# Mutating a minibinder against a Marinoscillum LVIVD repeat protein

The target was an LVIVD repeat-containing protein from Marinoscillum, or possibly one domain of it.

Target sequence: MRVLISSLLMAGSLLIGCTDSFEPDFEQESVMGFKPIYADGDQQLALESARAIELAGKIYAYQNLLFVNEVGKGVHIFDNTDPKNPTNLRFLSIPGNNDVAIKKGVMYADSYNDLLALEVTQDTVLLLKRIESVMGFSEEYPFENNSYFECVDPEKGKVVGWERTELEKPKCYRP

Starting binder: MRDEILRLIREFREFMAEARRSGDADNERLRRFFIRNVLQLIEEADIEDPDDAVELFREVERLLR

Modelled complex:
Amino acid sequence: MRVLISSLLMAGSLLIGCTDSFEPDFEQESVMGFKPIYADGDQQLALESARAIELAGKIYAYQNLLFVNEVGKGVHIFDNTDPKNPTNLRFLSIPGNNDVAIKKGVMYADSYNDLLALEVTQDTVLLLKRIESVMGFSEEYPFENNSYFECVDPEKGKVVGWERTELEKPKCYRP
Amino acid sequence: MRDEILRLIREFREFMAEARRSGDADNERLRRFFIRNVLQLIEEADIEDPDDAVELFREVERLLR
Repeated sequence: MRVLISSLLMAGSLLIGCTDSFEPDFEQESVMGFKPIYADGDQQLALESARAIELAGKIYAYQNLLFVNEVGKGVHIFDNTDPKNPTNLRFLSIPGNNDVAIKKGVMYADSYNDLLALEVTQDTVLLLKRIESVMGFSEEYPFENNSYFECVDPEKGKVVGWERTELEKPKCYRP
Repeated sequence: MRDEILRLIREFREFMAEARRSGDADNERLRRFFIRNVLQLIEEADIEDPDDAVELFREVERLLR
């Protein structure tokens, strides 16, 4: 009976000395908070060479062109003069794009937290309007008040999101 | 047009209520939901040019704040 109590206390103490006194790098200052998500610095808003369709989204016809959304990346542009034999012309790369809509020859698309209005041909892309940081997005701190966050590193680029995660000794705090 | 905007606002508020109940503090899903529905509204609406679309977006955003 006394051996069982002693063994339990020894196991607790030996975990300090036996198992998990060697739990070595964990400090008791780990907390839930937010980590910044940075833009892919390699993707630009640009017309590029044609590429194969991989994950097709919405499809729009306008004049002699056919636009096929490449989900997550941008828009394929086809010559649709003969609808039975569309020819893949170009790819419009849109950074952080998820969806598009076309109305009266204008392409409306997201780019991370922005909404763009674009005029697109096989040879040009023209930015007509940009609505920045929709729904109060902030590049400086997470949405939630009274939260810890990993401090933004300006050398890593544009902050495009915030990920809830466990942080170790975070140095930034939003009141 | 007005009926479509009111429908979007109702759906967005329901989405926000669900996010609050689940404790989801990451509002990226909120922005994605907003953008997707505004793009759909632009497709369905009688929009003439980008200025009309920007005005529609700002009106919806204002009503949701």

Every structure and outcome here was computed, and none was measured in a binding experiment.

## Round 1: P50W

Binder Pro50, in helix 3, rested against target Val106 and Leu128. Replacing it with tryptophan was predicted to be strongly deleterious, so the starting design remained the parent sequence.

Trp50 touched the same residues, but binder Asp51 lost its salt bridge to target Lys129, and binder Glu43 stopped packing against target Tyr60. The bulky ring may have pushed this end of the binder out of place.

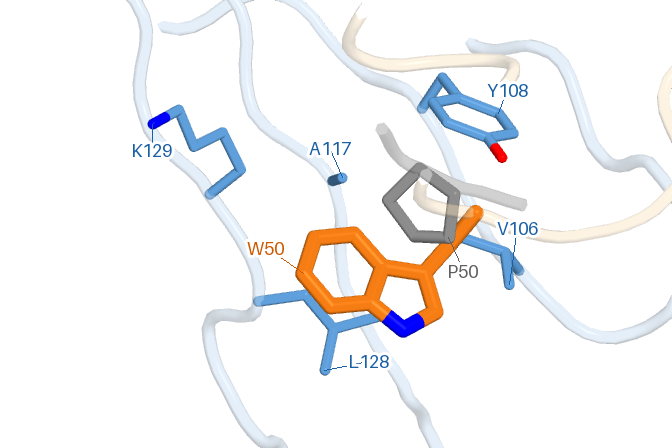
P50W near target Val106, Leu128 and Lys129, with the old side chain gray, the new one orange and target residues blue. Only one of the repeated predictions is pictured each time, with dashes for its possible hydrogen bonds; the text goes by what most predictions agree on, which may be fewer bonds.

## Round 2: R36A

Arg36, in binder helix 2, only grazed target Asp99. The mutation to alanine was predicted to be neutral and was not kept.

Ala36 was just as marginal, and binder Pro50 picked up target Ala117. Despite their opposite charges, the arginine and aspartate apparently contributed little as a pair.

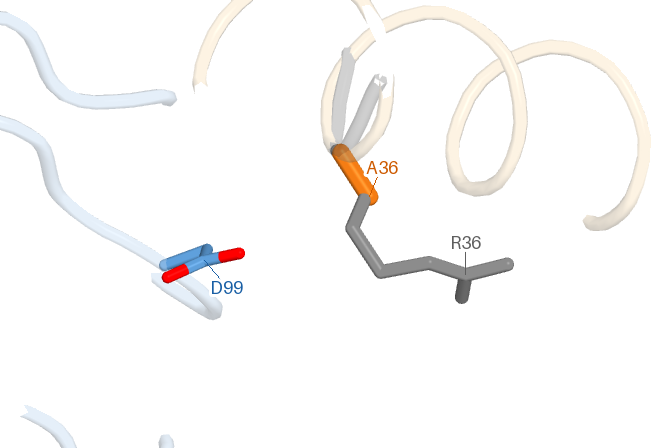
R36A beside target Asp99.

## Round 3: N27K

In helix 2, binder Asn27 lay against target Phe143. Lysine here was predicted to be neutral, leaving the parent sequence unchanged.

Lys27 kept that contact, reached target Phe137 and formed a salt bridge with target Glu139. Meanwhile, binder Arg31 and Ile35 lost touch with target Val134, which may have offset the gains.

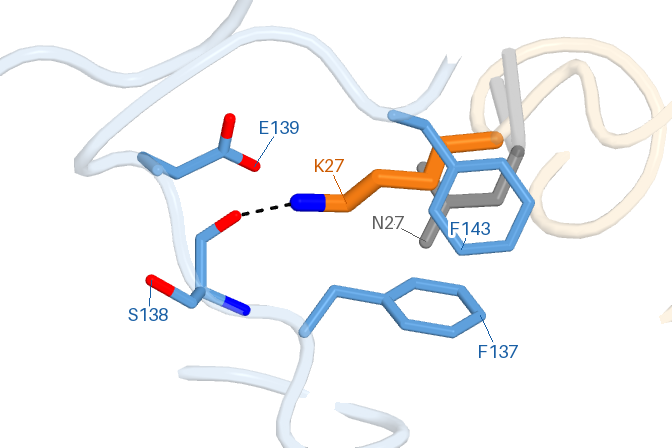
N27K among target Phe137, Glu139 and Phe143.

## Round 4: E61N

Binder Glu61, in helix 3, hydrogen-bonded to the backbone of target Met135. A neutral effect was predicted for asparagine, and it was not adopted.

Asn61 bonded to the backbones of target Met135 and Gly136, while other contacts came and went, including binder Arg31's packing against target Asn113 and Val134, which was lost. A polar group seemed sufficient here, charged or not.

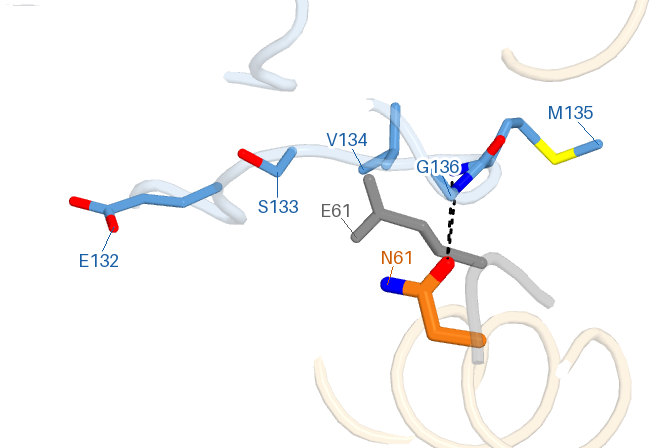
E61N near target Met135 and Gly136, with the old binder laid onto the new pose.

## Round 5: F57V

From helix 3, binder Phe57 contacted the hydrophobic target residues Leu115, Ile131 and Val134. Valine was predicted to be beneficial, and this variant became the parent sequence.

Val57 touched only Ile131. Binder Arg31 traded its hydrogen bond with target Asn113 for one with the backbone of target Tyr112, and binder Ile47 met target Lys103. Binder Arg31 and Ile35 both left target Val134. The smaller side chain perhaps let the helices settle better, though the contacts alone did not explain the gain.

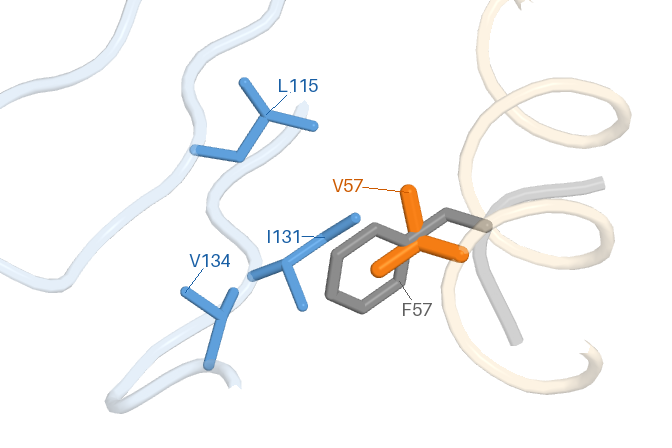
F57V facing target Leu115, Ile131 and Val134.

## Round 6: E44P

Glu44, at the end of binder helix 2, made only glancing contact with target Lys103. Proline was predicted to be strongly deleterious and was discarded.

The variant could not be placed reliably on the target. Proline lacks a backbone NH and disrupts helices, so it probably distorted the stretch where binder Glu43 and Ala45 made backbone hydrogen bonds with Lys103.

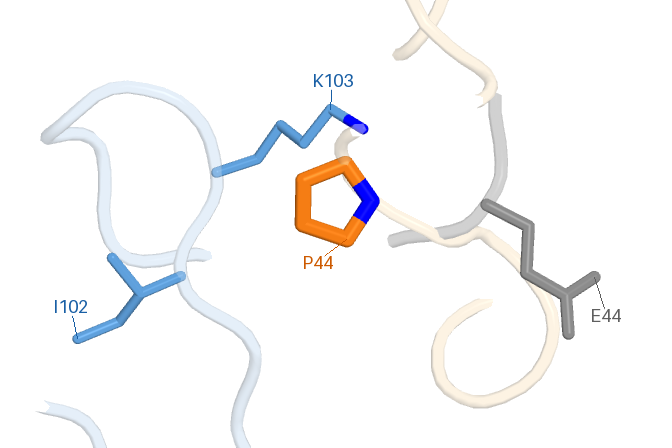
E44P near target Ile102 and Lys103, with the variant laid onto the earlier design's pose.

## Round 7: L39Y

Binder Leu39, in helix 2, nestled against Asp99, Val100, Ala101 and Tyr108 on the target's strands. The change to tyrosine was predicted to be highly deleterious, so leucine stayed.

No convincing binding arrangement emerged. A likely explanation is that this patch fitted a compact aliphatic side chain but had no room for a long, rigid ring with a polar tip.

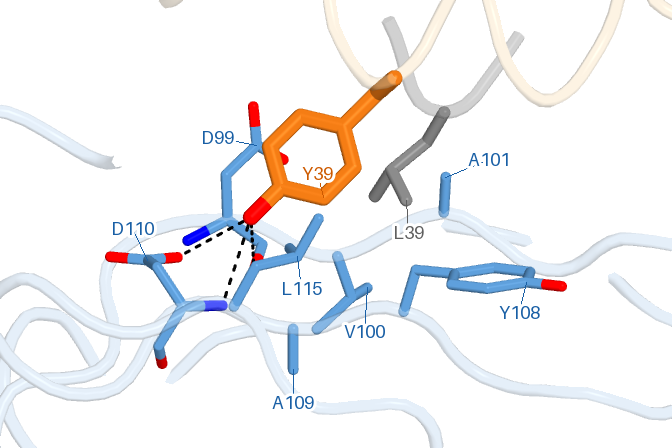
L39Y against target Asp99, Val100, Ala101 and Tyr108.

## Round 8: I35M

Ile35, also in binder helix 2, touched only target Asp110 in the parent sequence. Methionine was predicted to be beneficial, and I35M was carried forward alongside F57V.

Met35 kept Asp110 and extended to target Asn113, Asp114 and Val134. Binder Asn27 and Glu28 gained hydrogen bonds to the backbones of target Phe143 and Trp162, respectively, and binder Leu30 met target Phe137. A longer, flexible side chain probably followed this partly polar surface better than branched isoleucine, helping to seat the helix.

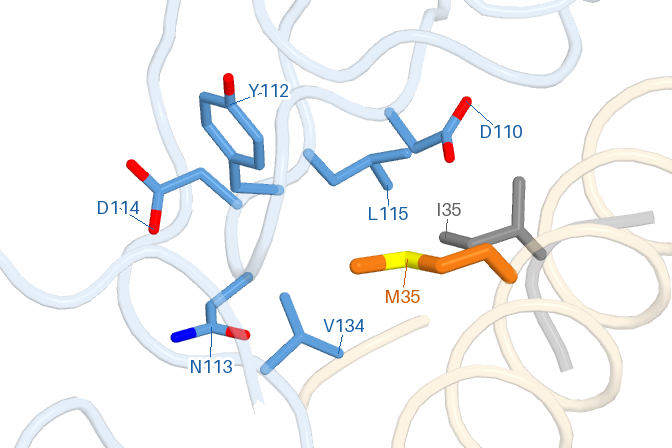
I35M with target Asp110, Asn113, Asp114 and Val134.

## Round 9: E28Y

Binder Glu28, early in helix 2, lay against target Gly161 and Trp162 and hydrogen-bonded to the latter's backbone. Tyrosine was predicted to be neutral and was not retained.

Tyr28 gave up those interactions and merely brushed target Asn98, while binder Asn27 gained packing against target Phe143. The glutamate's contacts therefore looked dispensable.

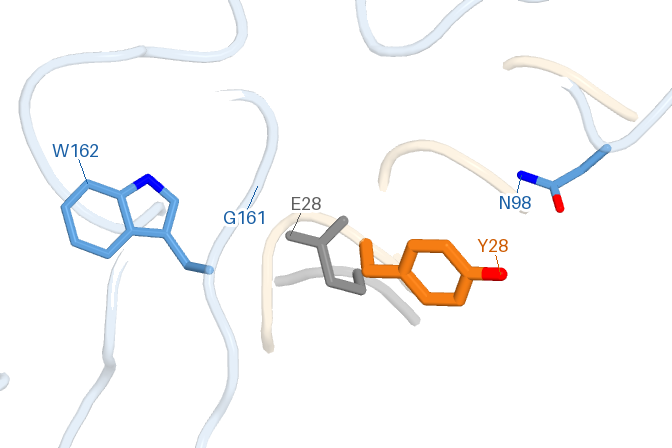
E28Y near target Asn98, Gly161 and Trp162.

## Round 10: A53W

In binder helix 3, Ala53 sat against target Tyr108. The tryptophan variant was predicted to be deleterious, and the parent sequence stood.

Trp53 added target Leu115, Leu116, Ala117 and Ile131. However, binder Met35 lost target Asp114, binder Leu39 lost target Val100, and binder Glu28 lost its hydrogen bond. The ring may have acted as a wedge, gaining contacts at the expense of helix 2's fit.

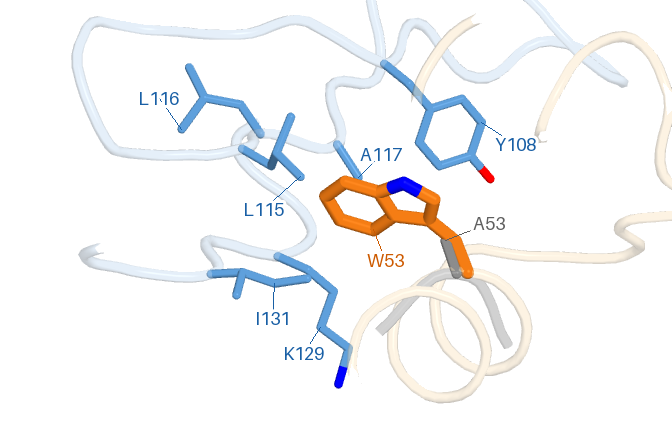
A53W among target Tyr108, Leu115, Ala117 and Ile131.

## Round 11: I47D

Binder Ile47, in the loop between helices 2 and 3, leaned on target Lys103. Aspartate was predicted to be strongly deleterious and was dropped.

Despite its complementary charge, Asp47 scarcely reached the lysine. Farther away, binder Asn27 and Glu28 lost their hydrogen bonds to the target backbone. The hydrophobic isoleucine may have braced the binder's loop, so that replacing it with a charge shifted the whole arrangement.

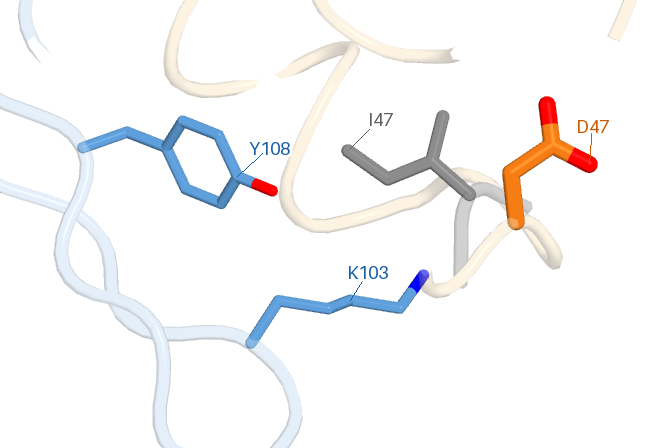
I47D near target Lys103 and Tyr108.

## Round 12: E44N

Binder Glu44 still sat at the fringe of target Lys103. For asparagine the predicted effect was neutral, and glutamate was retained.

Asn44 hardly touched the lysine either, suggesting that the negative charge mattered little.

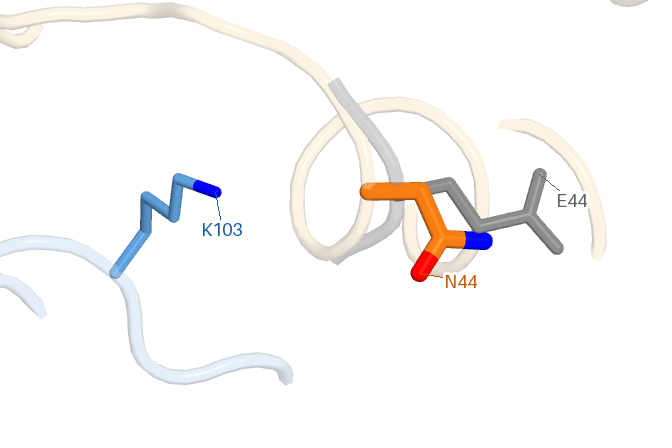
E44N beside target Lys103.

## Round 13: E44Q

The same binder glutamate, with its faint contact to target Lys103, was next changed to glutamine. This too was predicted to be neutral and was set aside.

Gln44 remained peripheral. Tolerance of both amides supported the inference that proline's problem lay in the backbone.

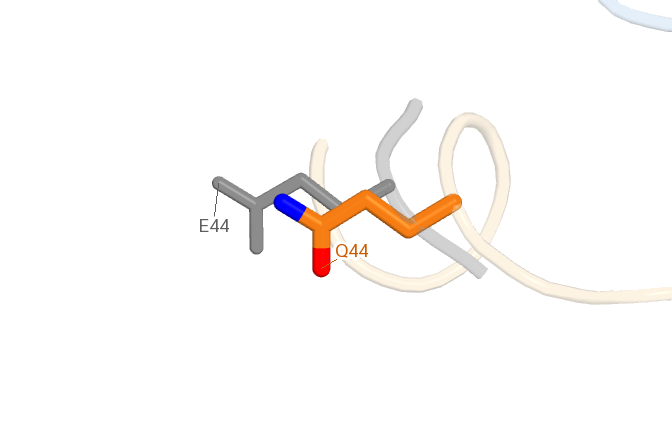
E44Q, with no target residue close enough to be drawn.

## Round 14: A45L

Ala45, in the binder loop after helix 2, made a backbone hydrogen bond with target Lys103. The parent sequence stayed in place, as leucine was predicted to be neutral.

Leu45 preserved the bond, which plausibly needed no particular side chain. Binder Phe12 gained target Met135, while binder Arg36 drew near the like-charged target Lys58. Binder Ile47 lost its Lys103 contact, suggesting that this loss alone had not caused the result in round 11.

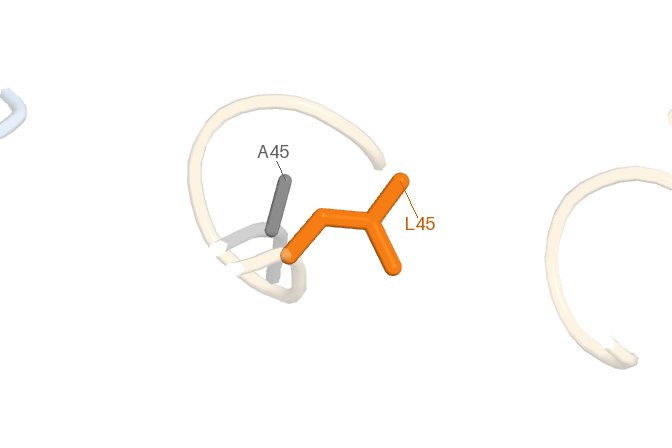
A45L, with no target residue near enough to be shown.

## Round 15: E28S

Binder Glu28, which contacted target Gly161 and Trp162, was shortened to serine. The mutation was predicted to be neutral and was not carried forward.

Ser28 had no persistent contact with the target. With both large and small replacements tolerated, this position seemed to contribute little.

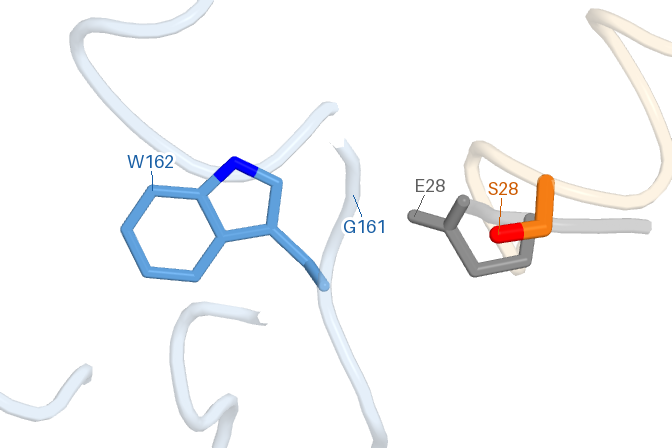
E28S near target Gly161 and Trp162.

## Round 16: N27V

Binder Asn27 now lay against target Phe34 and Trp162 and hydrogen-bonded to the backbone of target Phe143. Valine was predicted to be severely deleterious and was rejected.

The variant's placement on the target was uncertain. Valine cannot make a side-chain hydrogen bond, and its branching near the backbone may have suited the start of helix 2 poorly. Lysine, tolerated in an earlier parent sequence, shares asparagine's polarity and lack of branching at that carbon.

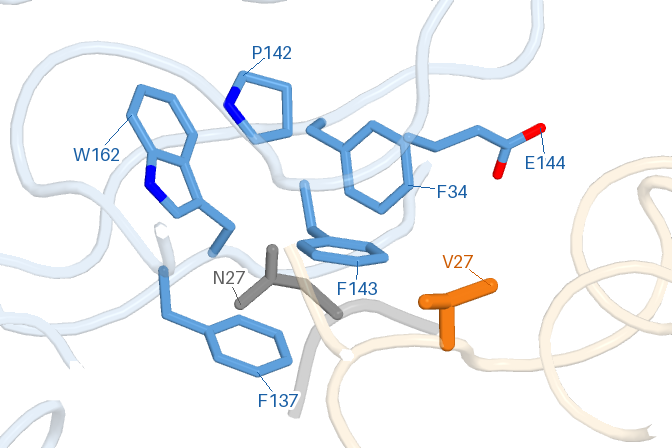
N27V near target Phe34, Phe143 and Trp162, with the variant laid onto the earlier design's pose.

## What the predictions favored

The best design was I35M/F57V, which was predicted to improve on the starting binder and had a confidently modelled interface.

Final binder: MRDEILRLIREFREFMAEARRSGDADNERLRRFFMRNVLQLIEEADIEDPDDAVELVREVERLLR

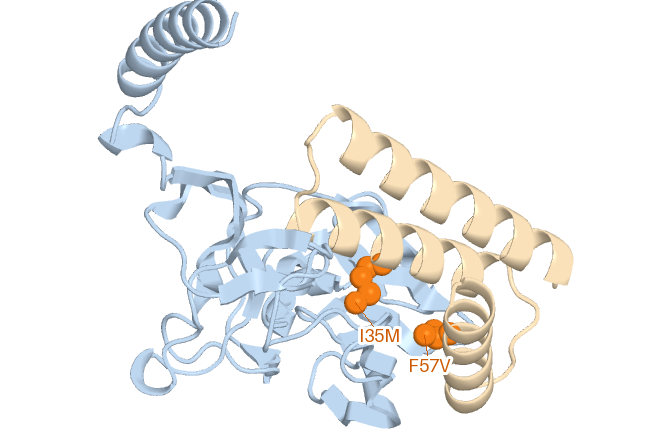
The final complex, with the target pale blue, the binder pale orange and the mutated side chains as orange spheres.

Binder helices 2 and 3 carried most of the interface, and the predictions favored fit over bulk. In helix 2, they favored flexible methionine at 35, across target Asp110, Asn113, Asp114 and Val134, and leucine at 39, against the patch around target Ala101 and Tyr108. In helix 3, they favored compact residues: proline at 50 by target Val106 and Leu128, alanine at 53 by target Tyr108, and valine at 57 by target Ile131.

Around this core, the preference was for a polar residue at binder position 27 and hydrophobic isoleucine at 47. Binder Arg31 and Glu43 supplied hydrogen bonds, and binder Glu48 and Asp51 formed salt bridges with target Lys104 and Lys129, though none of these binder residues was mutated. Binder positions 28, 36, 45 and 61 tolerated the replacements tried, and 44 accepted amides.

The predictions argued against large aromatics at binder positions 39, 50 and 53, proline at 44, aspartate at 47 and valine at 27. Extra contacts alone were no guarantee of better predicted binding.